# Mutations in a nanobody designed against HybF

The target was the hydrogenase nickel incorporation protein HybF, from unclassified Actinomycetota.

Target sequence: MHEIGITQGIIDRAREAAVQNGAERITEVHIVITPVADFTEDALQMFFTMLTEDDDLFRGAVLHADHRPVAATCQECGDEFSVEAPGPTCPKCGSFNVRLDPEAPMVQLTDVIIDEG

Starting nanobody, numbered sequentially along the chain: QVQLVESGGGPVEAGGSLRLSCAASGRTSSIKAMAWFRQAPGKEREFLSVLYWRSGSTSIADSVKGRFTMSRDPAKITVYLQMNGLKPEDTAVYYCAAARRIIVGGGYTAKVFDDWGQGTQVTVSS

All structures and binding outcomes here were computed, and none were measured.

## Lys32Asn/Arg101Lys

In the Lys32Asn/Arg101Lys design, the predicted interaction with the target was greatly weakened. The binder's Lys32, in CDR1, had formed a salt bridge with target Glu116. Its Arg101, in CDR3, had paired with target Asp111 and lain against Ile113. Asparagine has no charge, and lysine lacks arginine's broad guanidinium group, so either mutation could have done the damage. The complex could not be modelled reliably, and the starting design was kept.

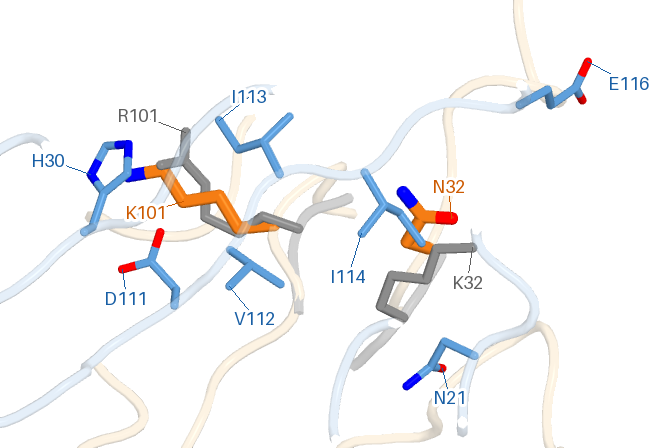
Lys32Asn/Arg101Lys near target Asp111, Ile113 and Glu116, with old side chains in gray, new ones in orange and target residues in blue. Each close-up shows one of several predicted models, with close polar atoms joined by dashes; the text goes by what most predictions agree on, which may be fewer bonds.

## Arg101Asp/Gly105Thr

For Arg101Asp/Gly105Thr, binding was expected to be weaker than that of the starting design. The binder sat differently on the target. Its Asp101 still touched target Ile113, but the salt bridge was gone and the carboxylate lay near the like charge of target Glu28. In CDR3, Thr105 met target Asp111 and Val112, where glycine had made no lasting contact. Charge reversal was a plausible cause of the loss, although it was not tested alone.

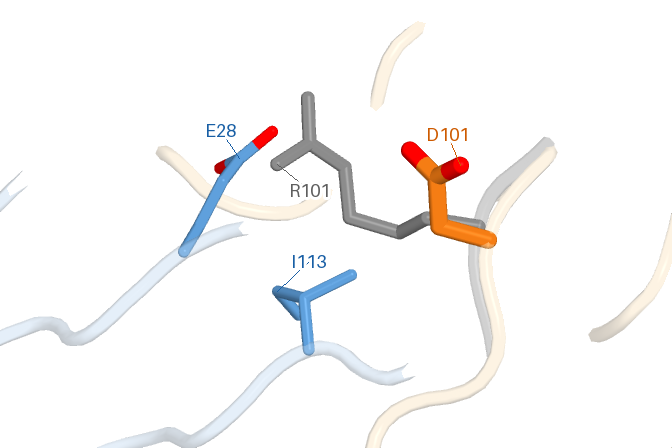
Arg101Asp near target Glu28 and Ile113, with the old binder laid onto the new pose.

## Arg54Gln/Ile103His

Following Arg54Gln/Ile103His, predicted affinity decreased sharply relative to the starting design. The binder's Arg54, in CDR2, had hydrogen-bonded to the backbone of target Gln20 and rested on Asn21, both in a helix. Its Ile103, in CDR3, had only grazed target Thr110 and Asp111. No dependable pose emerged, so the loss could not be traced to either the shorter, neutral glutamine or the more polar histidine.

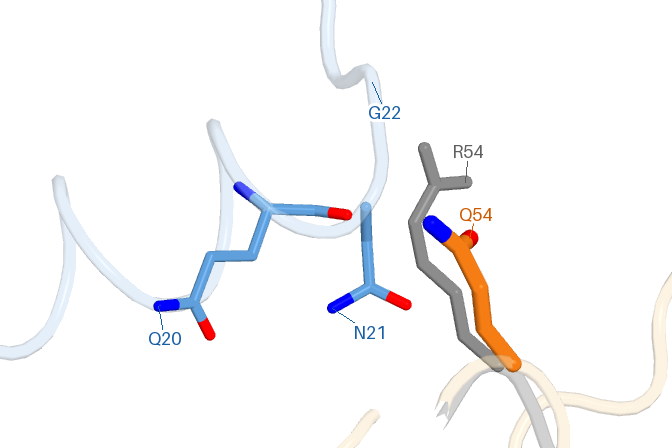
Arg54Gln near target Gln20 and Asn21, with the variant laid onto the earlier design's pose.

## Lys111Arg

Applied to the starting binder, Lys111Arg was predicted to be roughly neutral for binding. This CDR3 lysine had scarcely reached target Asp66, whereas the longer arginine formed a salt bridge with it. An ion pair may gain little over the hydration it replaces, which could explain the lack of benefit. The starting design remained the best so far.

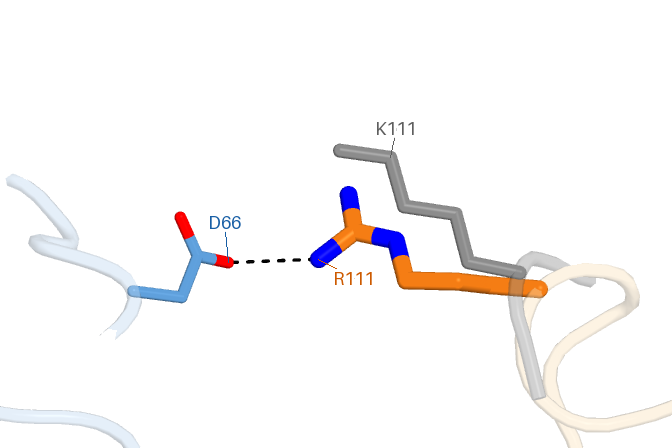
Lys111Arg beside target Asp66.

## Gly107Leu/Lys111Arg

With Gly107Leu/Lys111Arg, the predicted affinity rose. In CDR3, Gly107 had made no consistent contact, but leucine supplied a side chain that settled against Gln108 on a target strand. The binder's Arg111 now paired with target Asp111. Since arginine alone had changed little, the gain probably came from leucine, either directly or in cooperation with it. Both mutations were carried forward in the new best design.

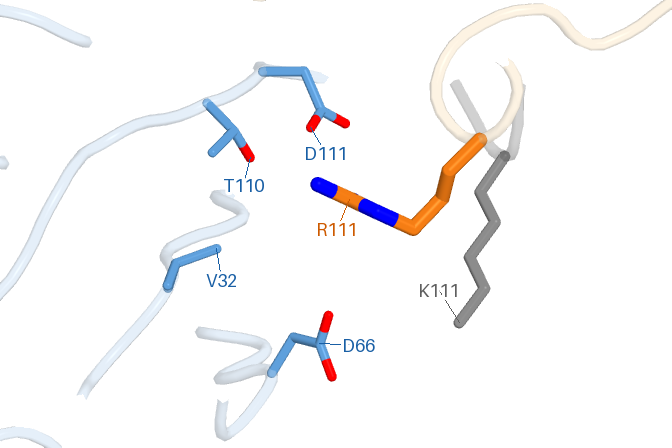
Lys111Arg among target Val32, Asp66, Thr110 and Asp111.

## Val104Ala

Carrying Val104Ala, the binder formed a weaker modelled interaction than the best design so far. Both valine and alanine at this CDR3 position touched target Leu109 and made a backbone-to-backbone hydrogen bond with target Thr110. The contacts alone therefore did not explain the result. Alanine buries less nonpolar surface and is less suited to an extended strand, and either property may have mattered.

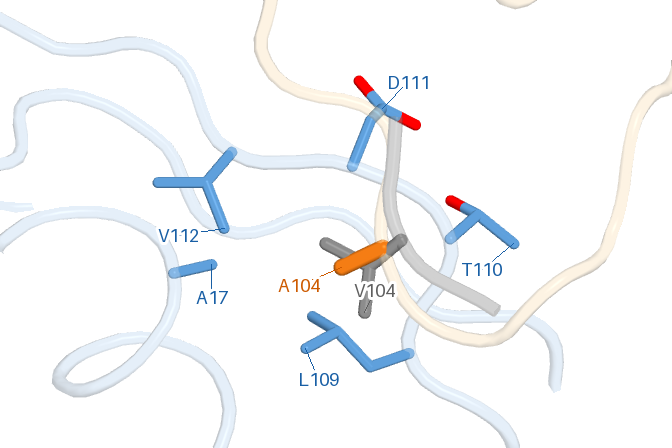
Val104Ala near target Leu109 and Thr110.

## Ile102Arg

In the Ile102Arg design, the predicted strength of the interaction was about preserved, although the binder shifted. Its Ile102, in CDR3, had nestled among target Ala17, Asn21 and Ile114, with a backbone hydrogen bond to target Val112. Arginine instead bonded through its backbone to target Ile114, lay along that residue and formed a salt bridge with Glu116.

Elsewhere, the binder's Lys32 lost target Glu116 and its Arg54 left target Asn21. Its Arg101 stopped packing on target Asp111 and paired with Glu28, while its Ile103 gained target Asp111 and Ile113. Gains and losses apparently balanced, and the mutation was not kept.

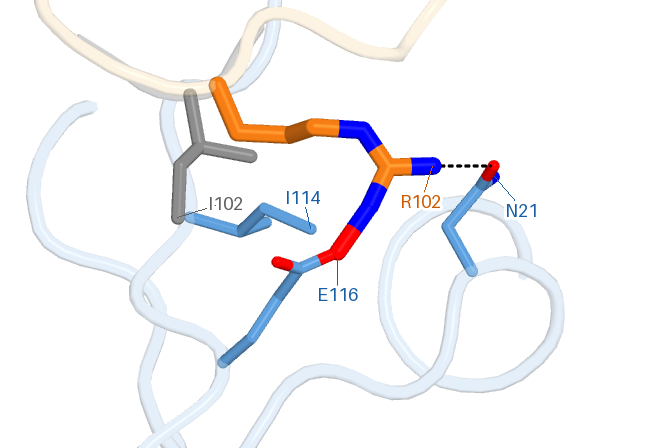
Ile102Arg near target Asn21, Ile114 and Glu116, with the old binder laid onto the new pose.

## Lys32Gln/Ile102Leu

For Lys32Gln/Ile102Leu, binding was expected to be weaker than that of the best design so far. The binder's Leu102 reproduced isoleucine's contacts, including the backbone bond to target Val112. Its neutral Gln32, however, gave up the salt bridge with target Glu116 and only brushed Asn21 and Ile114. The missing ion pair was the more visible explanation, but a poorer fit of leucine could not be excluded.

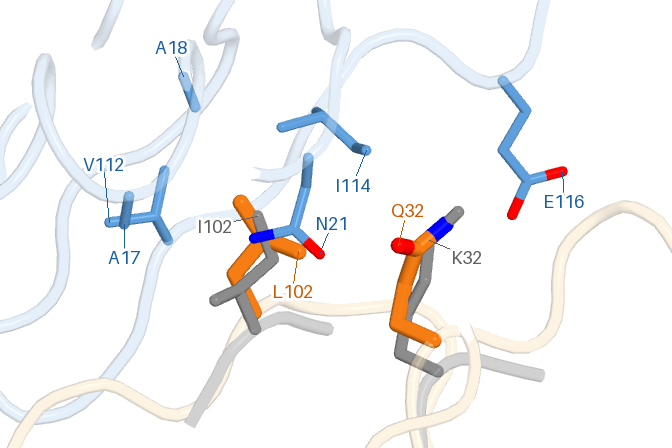
Lys32Gln/Ile102Leu near target Ala17, Asn21, Ile114 and Glu116.

## Arg101Ile

Following Arg101Ile, computed affinity decreased steeply relative to the best design so far, and no credible pose was found. Isoleucine is nonpolar like the neighbouring target Ile113, but it cannot pair with target Asp111. This single mutation isolated the importance of the binder's Arg101. Together with the lysine and aspartate designs, it suggested that the site suited arginine's combination of reach, flat packing surface and positive charge.

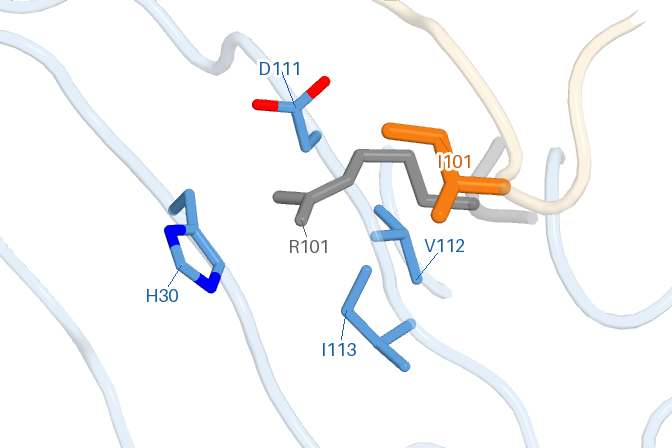
Arg101Ile near target Asp111 and Ile113.

## Val104Thr/Arg111Asp

Applied to the best design so far, Val104Thr/Arg111Asp was predicted to be detrimental to binding. The binder's Thr104 kept valine's contacts and added hydrogen bonds to the backbone of target Leu109 and Thr110. At binder position 111, a salt bridge with target Asp111 gave way to an aspartate close to target Asp66. Repulsion between those acids, or the cost of burying threonine's hydroxyl, may have outweighed the new bonds.

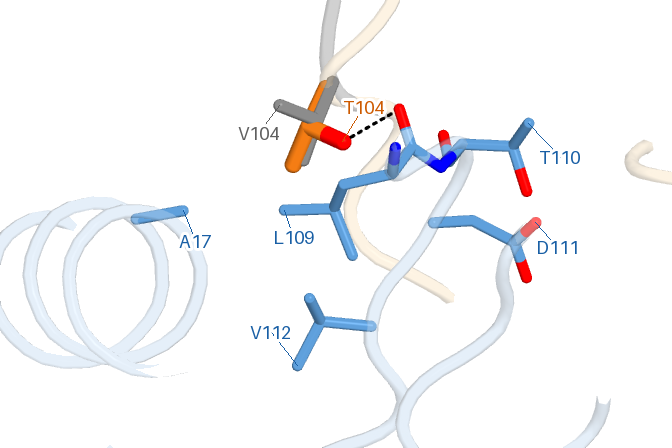
Val104Thr near target Leu109 and Thr110.

## Ile102Thr/Leu107Tyr

With Ile102Thr/Leu107Tyr, predicted affinity stayed about where it was. The binder shifted as it had with Ile102Arg, with the same exchanges at its Lys32, Arg54, Arg101 and Ile103. Its Thr102 left the target helix, touched target Ile114 and Glu116, and bonded to the Ile114 backbone. Its Tyr107 kept leucine's contact with target Gln108, added a hydrogen bond there, and engaged Thr110 through both packing and a backbone bond. The recurring shift suggested that a nonpolar residue at binder position 102 helped hold the original alignment. Neither mutation was kept.

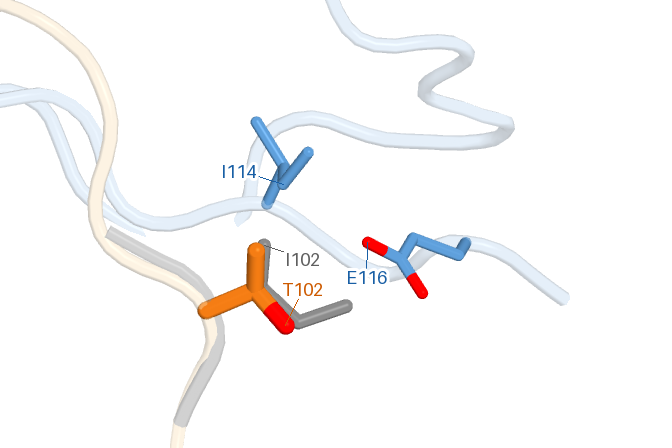
Ile102Thr near target Ile114 and Glu116, with the old binder laid onto the new pose.

## Ser55Asp/Val104Ile

Carrying Ser55Asp/Val104Ile, the binder formed a stronger predicted interaction than the best design so far. Its Ile104 retained target Leu109 and the backbone bond to Thr110, and also reached target Arg13, Ala17 and Val112. The extra carbon appeared to fill space between the target's helix and strand. Neither serine nor aspartate at CDR2 position 55 made a steady contact, which pointed toward isoleucine without isolating its effect. Both mutations were carried forward.

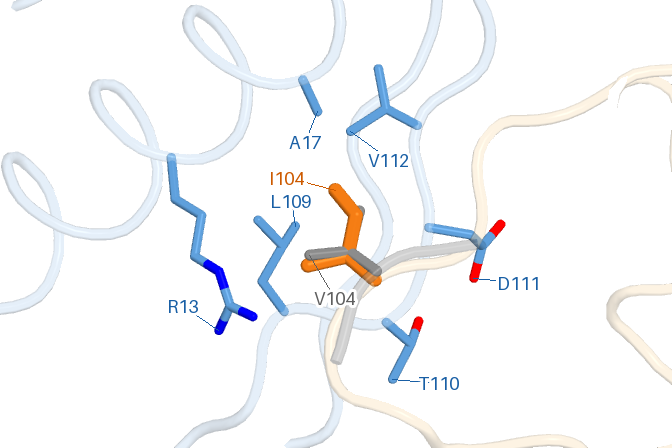
Val104Ile among target Arg13, Ala17, Leu109 and Val112.

## Val112Met

In the Val112Met design, the modelled interaction was strengthened further. This CDR3 valine had rested on target Asp111, whereas the longer, flexible methionine lay against target Thr110, whose methyl group offers a nonpolar surface. The binder's Lys32 also gained target Ile114, its Leu107 gained target Val32, and its Ile104 gained target Thr110 while losing Ala17. The benefit may therefore have been spread across the interface. This became the best design so far.

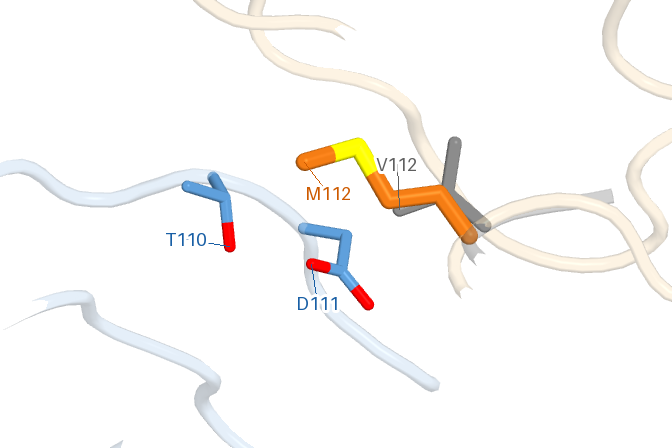
Val112Met beside target Thr110 and Asp111.

## Ile104Asn/Arg111Glu

For Ile104Asn/Arg111Glu, binding was expected to be weaker than that of the best design so far. The binder's Asn104 kept isoleucine's neighbours and added hydrogen bonds to target Arg13 and the Leu109 backbone. Its Arg111 had by now paired with target Asp66, but glutamate found no steady partner. The binder's Lys32 and Ile102 also lost packing against target Ile114 and Val112, respectively. Again, extra hydrogen bonds failed to rescue a design with a polar residue at 104 and an acid at 111, and the two effects could not be separated.

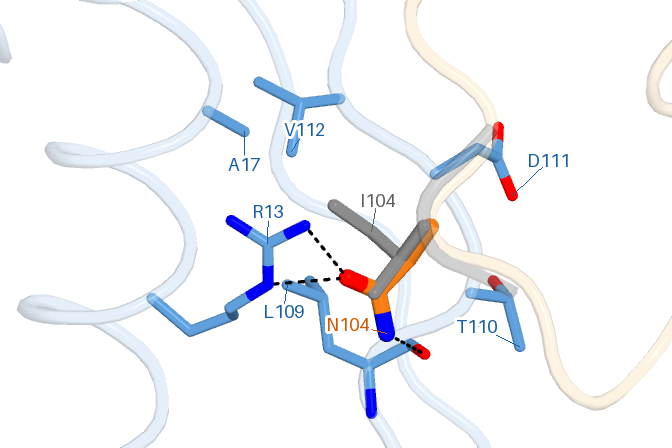
Ile104Asn near target Arg13, Leu109 and Thr110.

## Ile102Thr/Ile104Val

Following Ile102Thr/Ile104Val, predicted affinity decreased greatly relative to the best design so far. The binder's Thr102 stayed bonded to and packed against target Val112, but lost Ala17, Asn21 and Ile114. Its Val104 lost target Arg13 while gaining Asp111. New contacts from binder Thr109 to target Arg68, and binder Met112 to target Asp111, did not compensate. Shortening both side chains withdrew them from the target helix, probably leaving a gap, and Thr102 did not move to the alternative site it had occupied earlier.

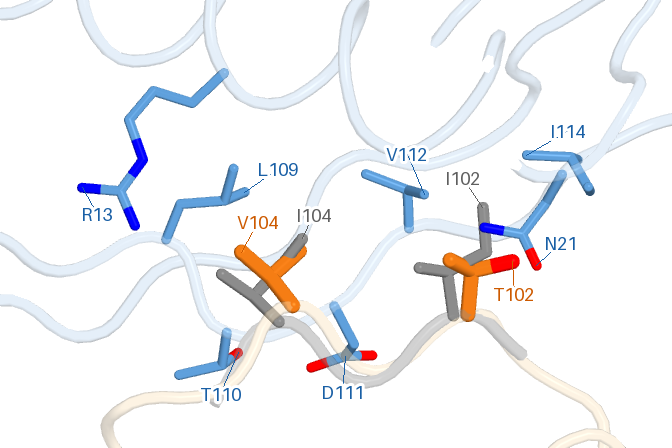
Ile102Thr/Ile104Val near target Arg13, Asn21, Val112 and Ile114.

## Leu107Asn

Applied to the best design so far, Leu107Asn was predicted to be detrimental to binding. The binder's leucine had come to cover target Val32, Arg68 and Thr110, while asparagine only skimmed Arg68 and Gln108. Packing also disappeared between binder Lys32 and target Ile114, binder Ile102 and target Val112, and binder Ile104 and target Arg13. A bulky, largely nonpolar side chain here seemed to help seat the whole loop.

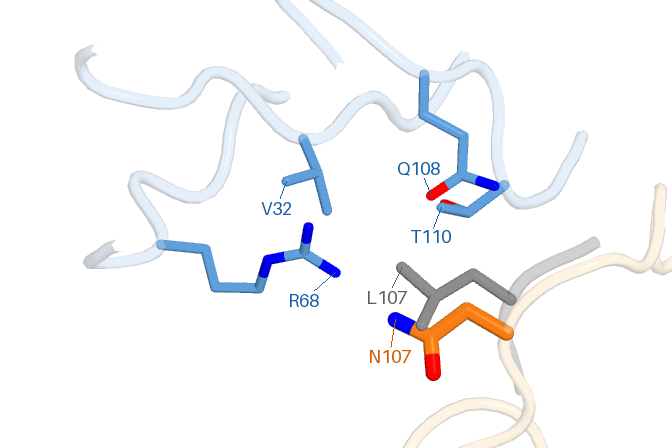
Leu107Asn near target Val32, Arg68, Gln108 and Thr110.

## The final design

The best design overall carried Ser55Asp/Val104Ile/Gly107Leu/Lys111Arg/Val112Met. It was predicted to bind far better than the starting nanobody, and its interface was modelled with confidence.

Final sequence: QVQLVESGGGPVEAGGSLRLSCAASGRTSSIKAMAWFRQAPGKEREFLSVLYWRDGSTSIADSVKGRFTMSRDPAKITVYLQMNGLKPEDTAVYYCAAARRIIIGGLYTARMFDDWGQGTQVTVSS

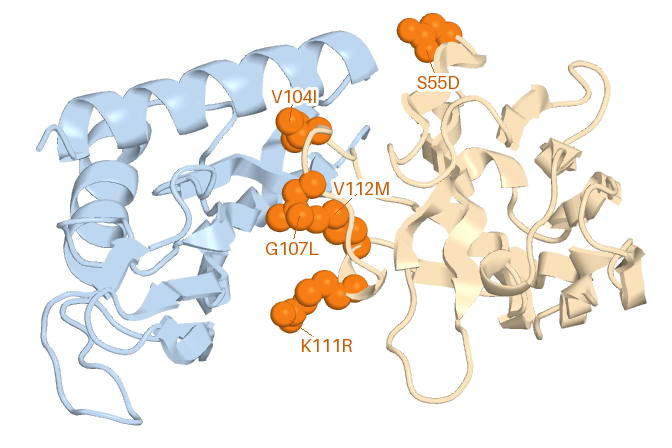
The final complex, with the target in pale blue, the binder in pale orange and side chains that differ from the start as orange spheres.

## What the target wants from a binder

The predictions favored a CDR3 running along the target's strand, with backbone hydrogen bonds from binder positions 102 and 104 to target Val112 and Thr110. Isoleucine at both positions reached across to the target helix, meeting Ala17 and Asn21 from 102 and Arg13 from 104. Leucine at binder 107 and methionine at 112 extended the packing over target Val32, Arg68 and Thr110.

Around this core, the models favored positive charges facing the target's acids: above all binder Arg101 at target Asp111, with binder Lys32 at target Glu116 and a basic residue at binder 111 near target Asp66.

The predictions argued against replacing the binder's Arg101, placing alanine at 104 or asparagine at 107, and shortening 102 and 104 together. Acids at binder 101 or 111, neutral residues at 32 and polar residues at 104 also fared poorly, though only in paired mutations. Polar residues at binder 102 were tolerated only when the pose shifted, and brought no predicted gain.